# Pairing a minibinder with the strand edges of a bacterial isochorismatase family protein

A methionine in a target loop stood out at this site, touched by a strand, a loop and a helix of the binder. The target was a bacterial isochorismatase family protein, and the 88-residue starting minibinder paired each of its two strands with a target strand.

Target sequence: FIDVQIITPPQASFFQENTEGVLLHPELSAGSDSLIVTKHYPNSFLETNLEELLKAHQIEQLVITGMMTHICIDSGTRAAKELGYQPILIGDATATRDLNHNGKTVKAEDVQTAFLATLGIFASVQNTAEFLAKF

Starting binder: QKEEELLRRFKELFEESEEAPEPMRIAIKPLRRGPGGRPMAVLFIPPPPEYFDGDDDDDDEEWEERMERVLRVMVRLILELLEKEENQ

Structure prediction before any mutation:
């Protein structure tokens, strides 16, 4: 949100709020269409304007964070790769839960490890420190 | 201090979406340069609301702790990326 105000200083002059709108809602400047997309399925792209927004900003790399690793992160990461983006999955910025199947429980840390290992086929899986070191 | 304020505002954003069981909000932070100078965006992808609702399989407090932890990492990441852009 803060970045939206700074990203376009020359176009922020077009961002003429003779009011204090930016100062009142810096993070709630989520009224910008480029910051908030409503999803309806685990796949973040399905029936949304996410790809339209990404194309408008010429985005090539997607740094993926959120929850849960085993479902929406898994689905969104694979979809991003299939659509031609370069997904970068930040493992320590994701989380999952214990899963149960036929009376057998797999603990969340094992679920996390298994899905991050598999998602490495589609994405660059890194932690926050590794990613920031490259930047 | 800046980290806690941003975290609070993200929490407020996602708490307001709890009243809409179908919609889930993806937060997108476009940045002009990623590794290699290529345009990138940071996405926060929320879980579906059904993980919260009507099910005694999960503790609401534990769920909130996981979400907060993930949000804190994401906020810290964004602040660090913004700082690196200023130093370029």
């Amino acid at each position: 949100f803060i970045d939206v105000q700074i990203i376009t200083p020359p176009q922020a002059s077009f961002f003429q709020e003779n009011t204090e709108g930016v100062l009142l809602h810096p993070e709630l400047s989520a009224g910008s269409d480029s910051l908030i997309v409503t999803k309806h399925y685990p796949n973040s792209f399905l029936e949304t304007n996410l790809e339209e927004l990404l194309k408008a900003h010429q985005i090539e790399q997607l740094v993926i964070t959120g929850m849960m690793t085993h479902i929406c992160i898994d689905s969104g990461t694979r979809a991003a790769k299939e659509l031609g983006y370069q997904p970068i999955l930040i493992g320590d910025a994701t989380a999952t839960r214990d899963l149960n199947h036929n009376g057998k429980t797999v603990k969340a840390e094992d679920v996390q490890t298994a899905f991050l290992a598999t998602l490495g086929i589609f994405a660059s899986v890194q932690n926050t420190a590794e990613f920031l070191a490259k930047f | 201090q800046k980290e806690e304020e941003l975290l609070r505002r993200f929490k407020e954003l996602f708490e307001e979406s709890e009243e809409a069981p179908e919609p889930m909000r993806i937060a997108i932070k476009p940045l002009r340069r990623g590794p290699g100078g290529r345009p990138m965006a940071v996405l926060f992808i929320p879980p579906p609301p059904e993980y919260f609702d009507g099910d005694d399989d999960d503790d609401d407090e534990e769920w909130e702790e996981r979400m907060e932890r993930v949000l804190r990492v994401m906020v810290r990441l964004i602040l660090e990326l913004l700082e690196k852009e200023e130093n370029q």

All structures and binding changes here were computed by a model, not measured. Each trial made swaps in the baseline, the best design up to that point. Residues belong to the binder unless marked as the target's.

## The second helix

Trial 1, p.Arg32Pro/p.Trp63Phe/p.Leu81Ile, was expected to leave the complex about as strong, so the baseline stayed. Position 32 had no steady contact either way, and Phe63 covered target Met67 and Met68 as tryptophan had. Ile81 lost target Leu132 but kept Phe131 and Phe135, apparently preserving enough hydrophobic contact.

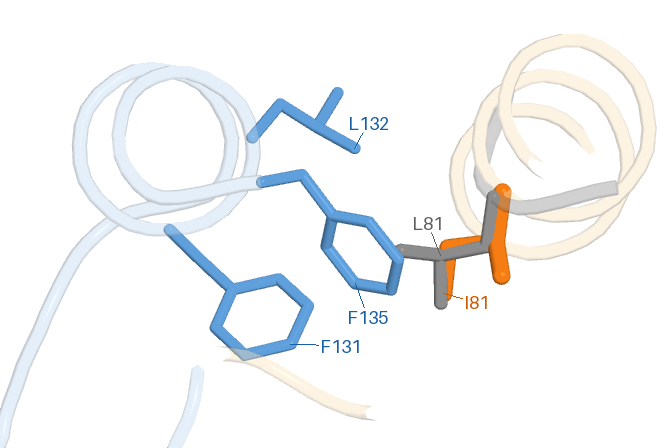
The p.Leu81Ile swap beside target Phe131, Leu132 and Phe135, with the old side chain gray, the new orange and target residues blue. These views use one predicted model apiece and draw its polar contacts as dashes; the text counts only contacts that most of the models share.

In trial 2, the binder bearing p.Val70Leu was predicted to stick better and became the baseline. Leucine kept target Gly66, Met67, Ala93 and Thr94 but gave up Ala95, while binder Met74 reached target Gly66. The longer side chain may have reseated the helix, though the contacts gave no clear explanation.

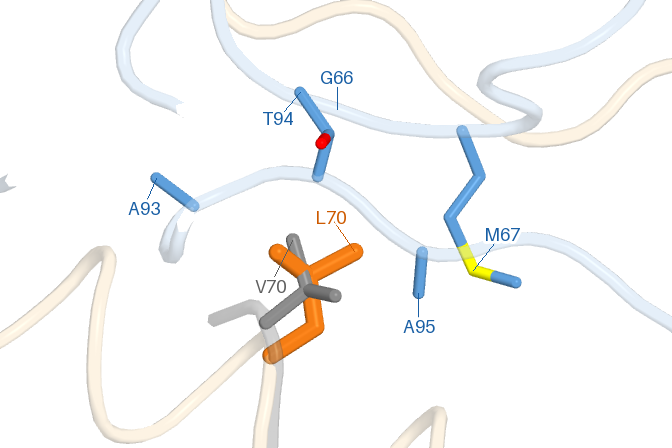
The p.Val70Leu swap among target Met67, Ala93 and Ala95.

In trial 3, p.Arg9Glu/p.Val73Leu/p.Leu77Met lowered predicted binding and was dropped. Glu9, on the first helix, only grazed target Ser34. Leu73 added target Asp92 and Thr128, and Met77 added target Val63, Ile90 and Thr128. The binder shifted, suggesting that the extra reach displaced the helix.

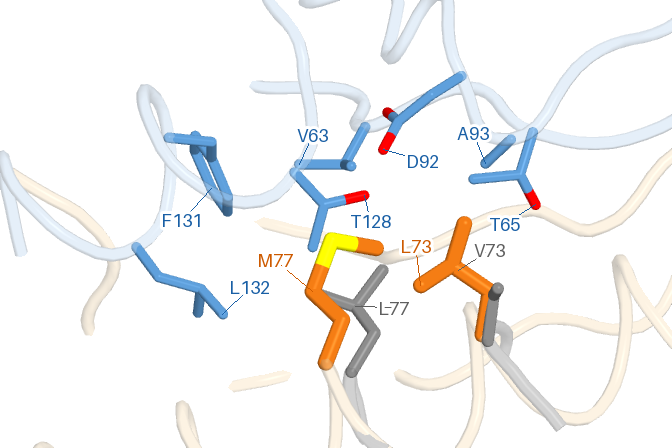
The p.Val73Leu/p.Leu77Met swaps near target Ala93, Thr128 and Phe131, with the old binder overlaid on the new pose.

## The paired strands and their surroundings

Following p.Ile28Val/p.Lys29Leu/p.Val73Ala in trial 4, the modelled complex was about equally stable, and the baseline stood. Val28 traded packing against target Leu35, Val37 and Leu50 for Leu53, but its backbone hydrogen bond to target Leu35 survived, which perhaps mattered more. Leu29 lost only glancing contacts, and Ala73 still met target Ala93.

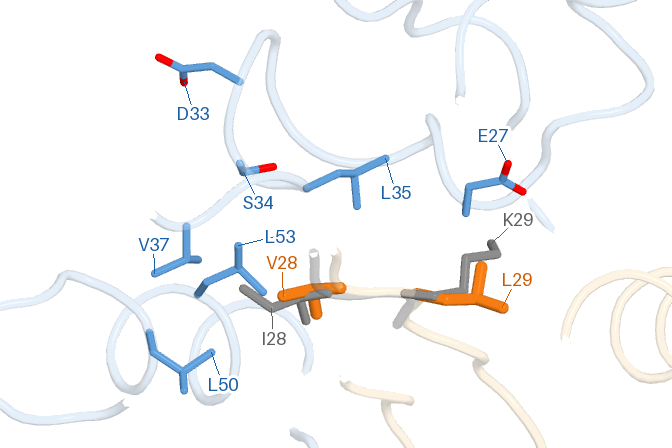
The p.Ile28Val/p.Lys29Leu swaps near target Ser34, Leu35 and Leu53.

With p.Glu22Asp/p.Ala27Leu/p.Ile28Val/p.Leu70Val, trial 5 was predicted to bind better, and all four were carried forward. Leu27 lay against target Leu24, where alanine had merely brushed target Leu35 and Ile36. Asp22 edged toward target Lys39, Val28 kept only target Leu35, and the restored Val70 regained target Ala95. Hydrophobic burial at 27 plausibly helped, but no swap was isolated.

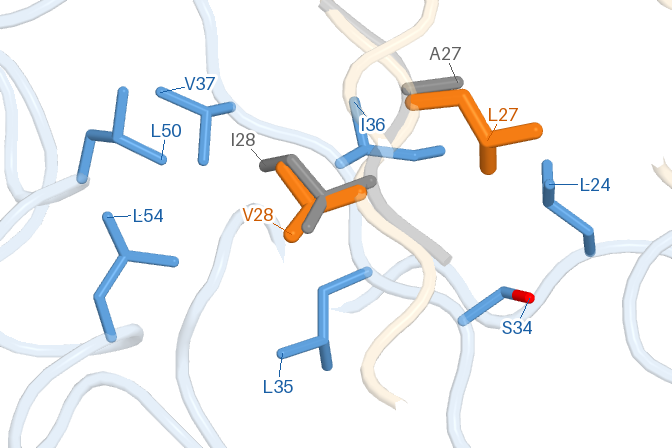
The p.Ala27Leu/p.Ile28Val swaps beside target Leu24, Leu35 and Val37.

Trial 6, p.Leu27Ala/p.Pro39Phe/p.Glu85Gln, was expected to weaken the complex greatly and was discarded. Ala27 lost target Leu24, and Gln85 lost faint loop contacts. On the second strand, Phe39 kept its backbone bonds but stopped packing against target Glu60. Proline's rigid ring may have shaped the entry into that strand.

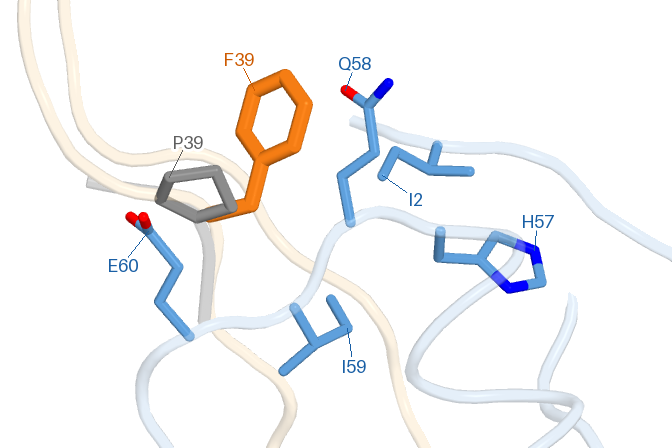
The p.Pro39Phe swap beside target Gln58, Ile59 and Glu60.

Bearing p.Tyr51Lys/p.Arg69Tyr/p.Glu85Arg, the trial 7 binder was predicted to stick about as well as the baseline, which stayed. Loop residue 51 let go of target Met68 and Arg97, and Tyr69 lost arginine's hydrogen bonds to the target backbone at Asp92 and Thr94. A new salt bridge from Arg85 to target Asp33 possibly compensated.

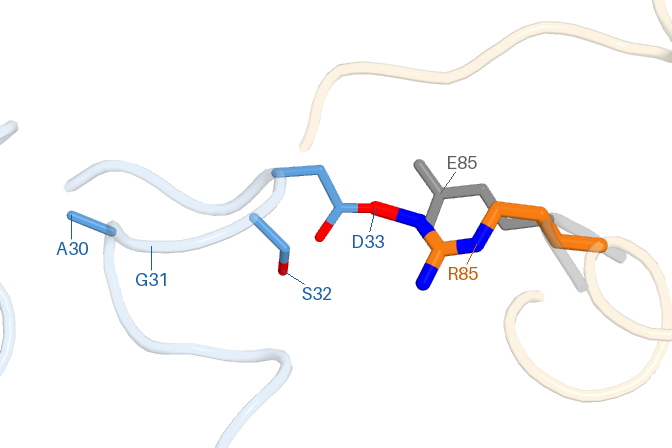
The p.Glu85Arg swap near target Ser32 and Asp33.

In trial 8, p.Val28Asn/p.Leu43Ile/p.Lys84Asn sharply lowered computed binding and was rejected. Asn28 lost both packing and backbone pairing with target Leu35, Ile43 lost target Leu50, and Asn84 still touched target Phe135. The binder moved and Met24 unpaired from target Lys39, so a polar residue facing this greasy patch may have loosened the first strand.

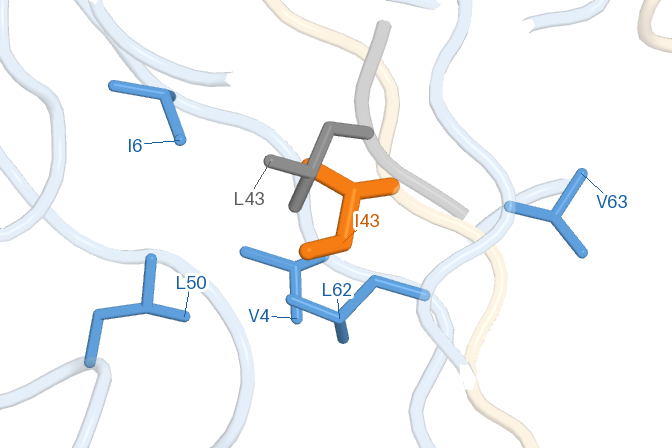
The p.Leu43Ile swap near target Leu50 and Leu62.

After p.Leu27Ala/p.Lys29Leu/p.Glu80Asn in trial 9, predicted stability was about equal, and nothing was adopted. This time Ala27 retained target Leu24. Leu29 skimmed the target loop around Ser32 much as lysine had, and Asn80 kept target Leu132. Leucine at 27 therefore seemed dispensable in this setting.

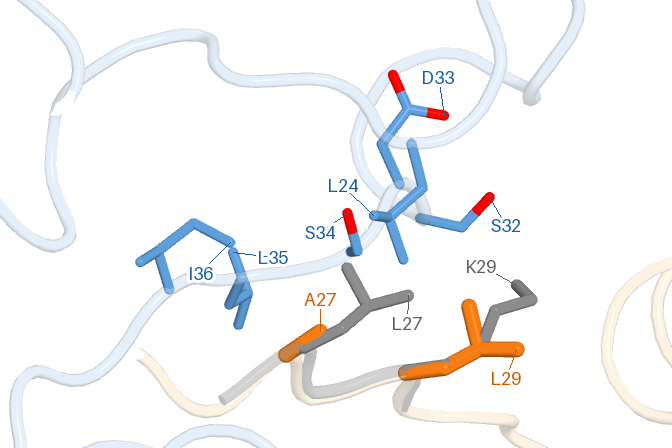
The p.Leu27Ala/p.Lys29Leu swaps near target Leu24, Ser32 and Ser34.

With p.Asp22Glu/p.Pro23Glu/p.Val28Ile/p.Lys84Arg, trial 10 was predicted to bind worse and was set aside. Ile28 recovered target Val37 and Leu50, Arg84 added target Leu132, and both glutamates stayed peripheral near target Thr38. These contacts did not explain the decline.

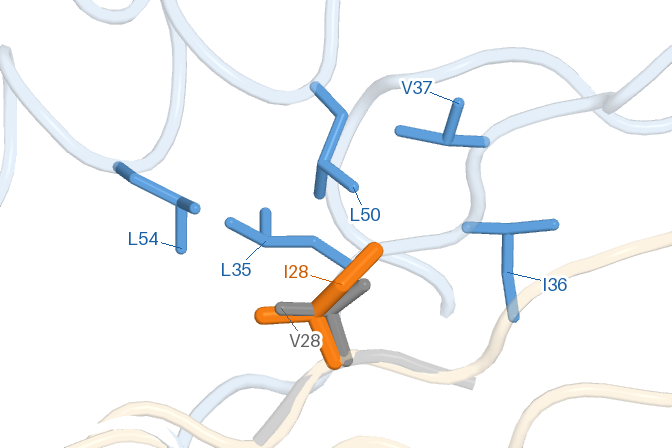
The p.Val28Ile swap against target Leu35, Val37 and Leu50.

Trial 11, p.Leu6His/p.Arg9Gln/p.Leu27Glu/p.Pro47Val, was expected to weaken the complex severely and was not kept. His6 and Gln9 lost the first helix's contacts around target Leu28, while Glu27 left target Leu24 to hydrogen-bond with target Ser34. Val47 still met target Met67. The pose changed, possibly because polar groups had replaced hydrophobic ones.

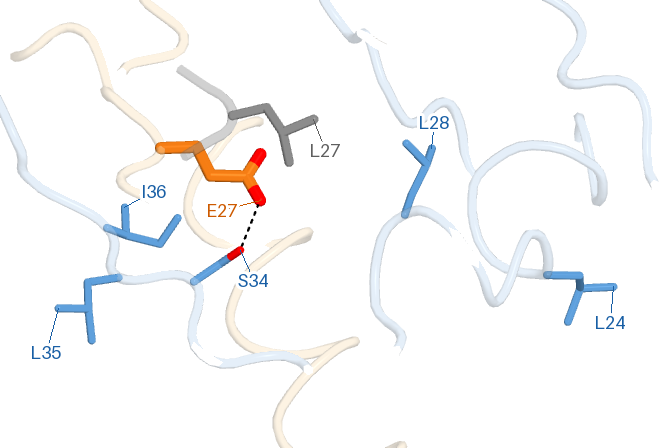
The p.Leu27Glu swap among target Leu24, Ser34 and Ile36.

The trial 12 binder, bearing p.Pro30Asn/p.Met74Ser/p.Leu82Val, was predicted to stick worse and was dropped. Asn30 gained a backbone bond to target Asp33, and Ser74 bonded to target Thr65, which methionine had only grazed. However, Val82 lost target Ala30 and Val28 stopped packing against target Leu35. The new hydrogen bonds apparently failed to repay the lost nonpolar contact.

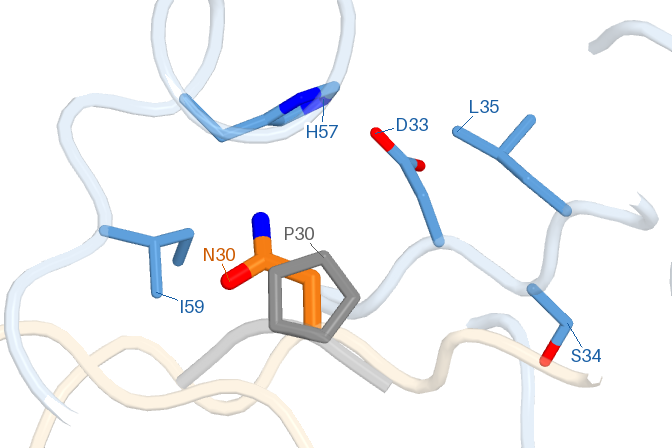
The p.Pro30Asn swap near target Asp33 and His57.

In trial 13, p.Ile26Asp lowered predicted binding, so isoleucine stayed. Aspartate preserved backbone pairing with target Val37 and added a salt bridge to target Lys39 and a hydrogen bond to target Ser44, both previously packing partners. Stripping water from the carboxylate probably cost more than those bonds returned.

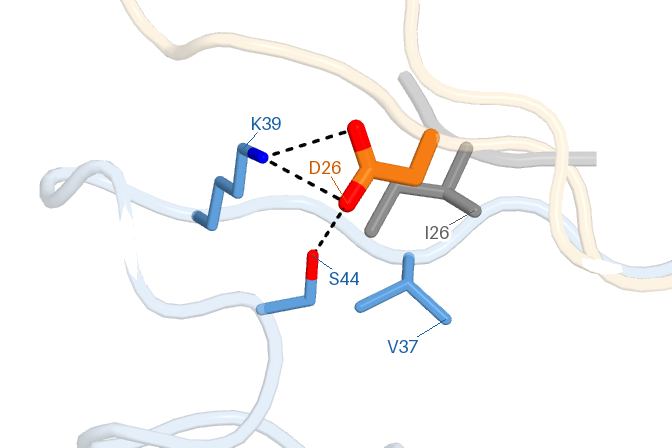
The p.Ile26Asp swap beside target Val37, Lys39 and Ser44.

## The second strand

Following p.Arg38Met/p.Ala41Gly/p.Leu43Ile/p.Arg66Tyr in trial 14, the modelled complex was less stable, and the baseline stood. Met38 forfeited the salt bridge to target Glu60, Gly41 lost target Ile59, and Ile43 lost target Leu50 and Leu62. Tyr66 exchanged a hydrogen bond to target Thr96 for contact with target Ala95. Backbone pairing persisted, suggesting that it needed side-chain support.

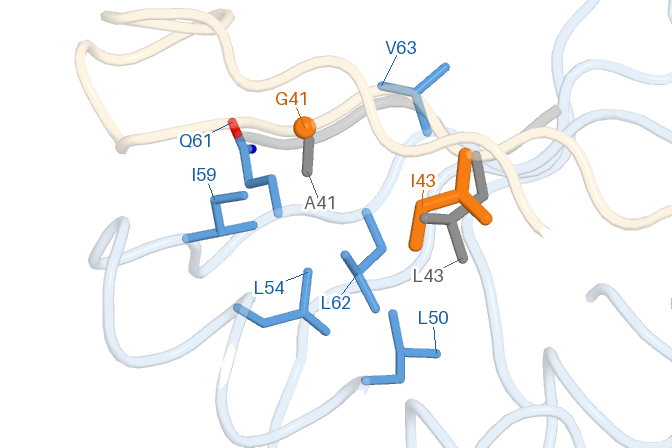
The p.Ala41Gly/p.Leu43Ile swaps near target Leu50, Ile59 and Leu62.

With p.Leu27Thr/p.Lys29Arg/p.Pro39Ala/p.Arg66Tyr, trial 15 was predicted to bind far worse and was discarded. Thr27 lost target Leu24, Ala39 lost packing with target Gln58 and Glu60, and Tyr66 again lost target Thr96. Although Arg29 bonded to target Ser32, the binder shifted, perhaps because several supports went at once.

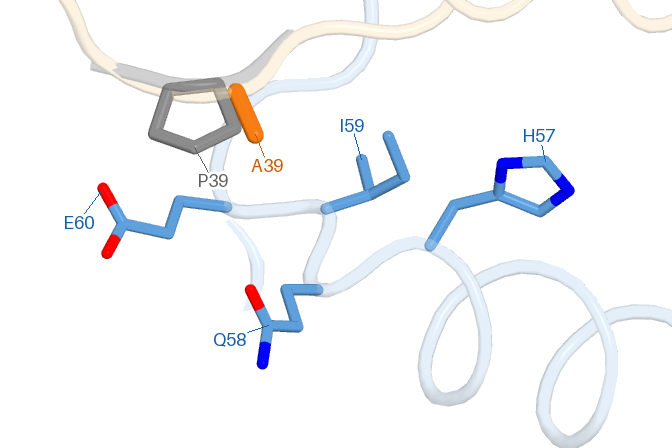
The p.Pro39Ala swap beside target Gln58, Ile59 and Glu60.

Trial 16, p.Pro23Ala/p.Met40Phe/p.Lys84Ala, was expected to strengthen the complex and became the baseline. Phe40 met the same target residues as methionine: Gln61, Val63, Phe131 and Phe135. Ala84 kept target Phe135, and Ala23 lightly touched target Thr38 through His40. A rigid ring may have suited the aromatic patch, though either alanine could have contributed.

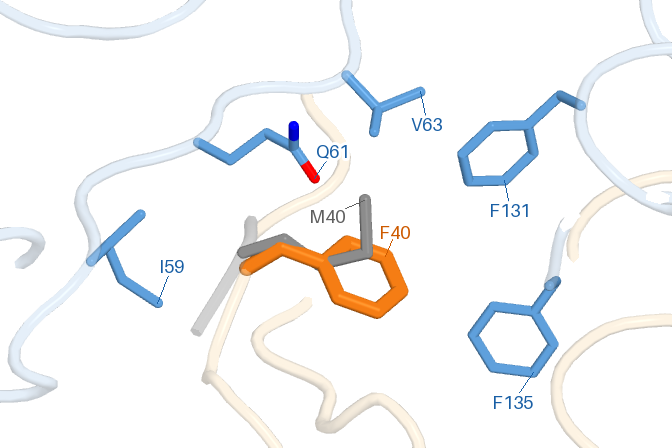
The p.Met40Phe swap against target Val63, Phe131 and Phe135.

## The flanking loops and helices

In trial 17, the binder bearing p.Ala23Glu was predicted to stick worse, so alanine stayed. Glutamate settled against target Thr38, but Phe40 lost target Phe131 and Leu43 lost target Leu50. Together with trial 10, this suggested that glutamate fitted this loop position poorly.

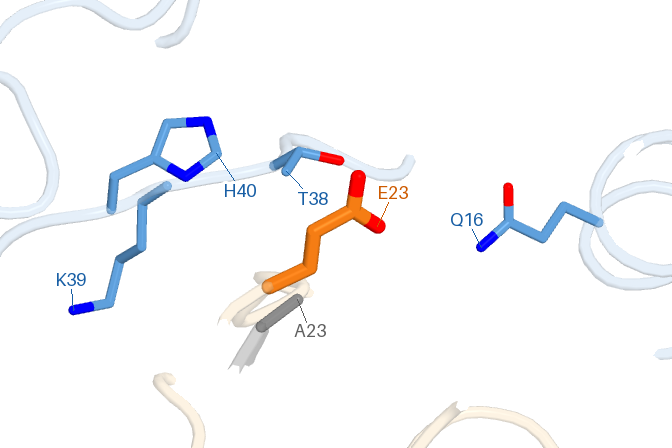
The p.Ala23Glu swap near target Thr38, Lys39 and His40.

In trial 18, p.Arg76His lowered computed binding and was rejected. Arginine had made no lasting contact, and histidine only brushed target Thr128 and Leu132. Elsewhere, Asp60 lost target Arg97 and Asp98, but nothing local explained the result.

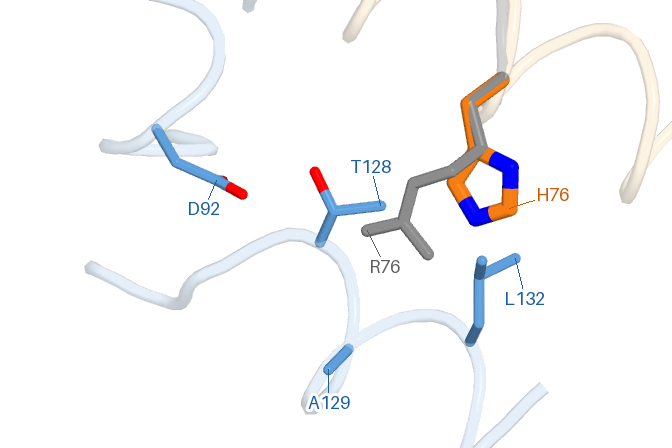
The p.Arg76His swap near target Thr128 and Leu132.

After p.Phe10Asn/p.Leu27Met/p.Pro48Arg/p.Arg69Tyr in trial 19, the predicted complex was far less stable, and the baseline stayed. Asn10 and Met27 no longer packed against target Leu28, Arg48 lost proline's fit against target Met68 and Cys72, and Tyr69 lost the bonds to target Asp92 and Thr94. Since trial 7 had tolerated Tyr69, the hydrophobic losses seemed the likelier cause.

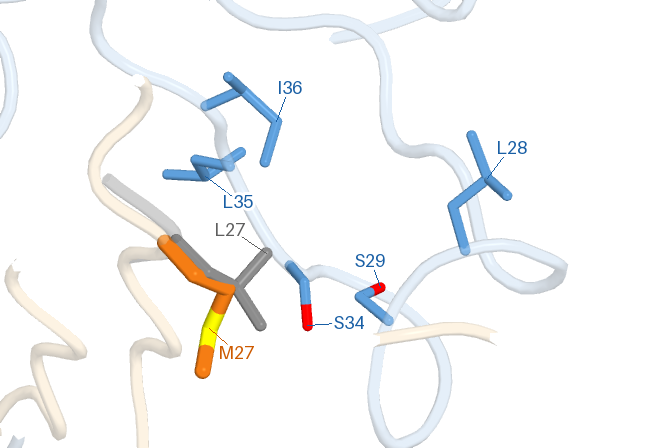
The p.Leu27Met swap near target Leu28, Ser34 and Ile36.

## The whole interface

The best design came from trial 16 and was predicted to bind far better than the start, with a confidently modelled interface. It carried p.Glu22Asp/p.Pro23Ala/p.Ala27Leu/p.Ile28Val/p.Met40Phe/p.Lys84Ala.

Final binder: QKEEELLRRFKELFEESEEAPDAMRILVKPLRRGPGGRPFAVLFIPPPPEYFDGDDDDDDEEWEERMERVLRVMVRLILELLEAEENQ

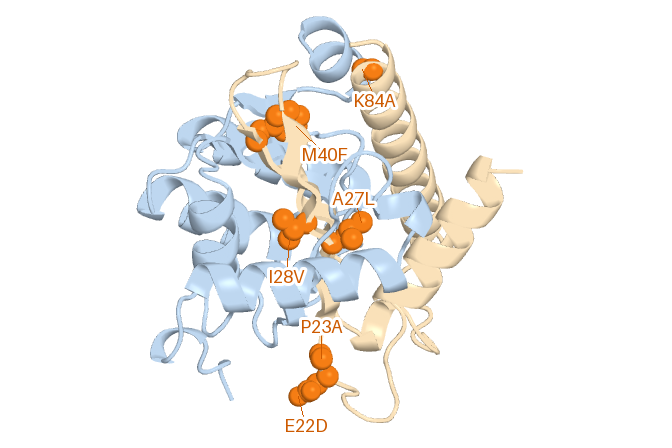
The final complex, with the target pale blue, the binder pale orange and side chains differing from the start as orange spheres.

The predictions favored two backbone-paired strands backed by nonpolar side chains. Along target Leu35 to Lys39, that meant Ile26, valine or isoleucine at 28, and leucine at 27, where alanine was sometimes tolerated. Along target Glu60 to Met67, it meant Pro39, Ala41 and Leu43, with Phe40 facing target Phe131 and Phe135. On the helices, the favored designs placed Leu6 and Phe10 against target Leu28, valine or leucine at 70 against target Met67, and Leu77 and Leu81 over target Phe131.

Single swaps argued against aspartate at 26, glutamate at 23 and histidine at 76. Combined swaps cautioned, less directly, against polar residues at 6, 10, 27 and 28, replacing Pro39 or Pro48, isoleucine at 43, and lengthening 73 and 77 together. Overall, the predictions favored keeping hydrophobic packing over trading it for new polar bonds.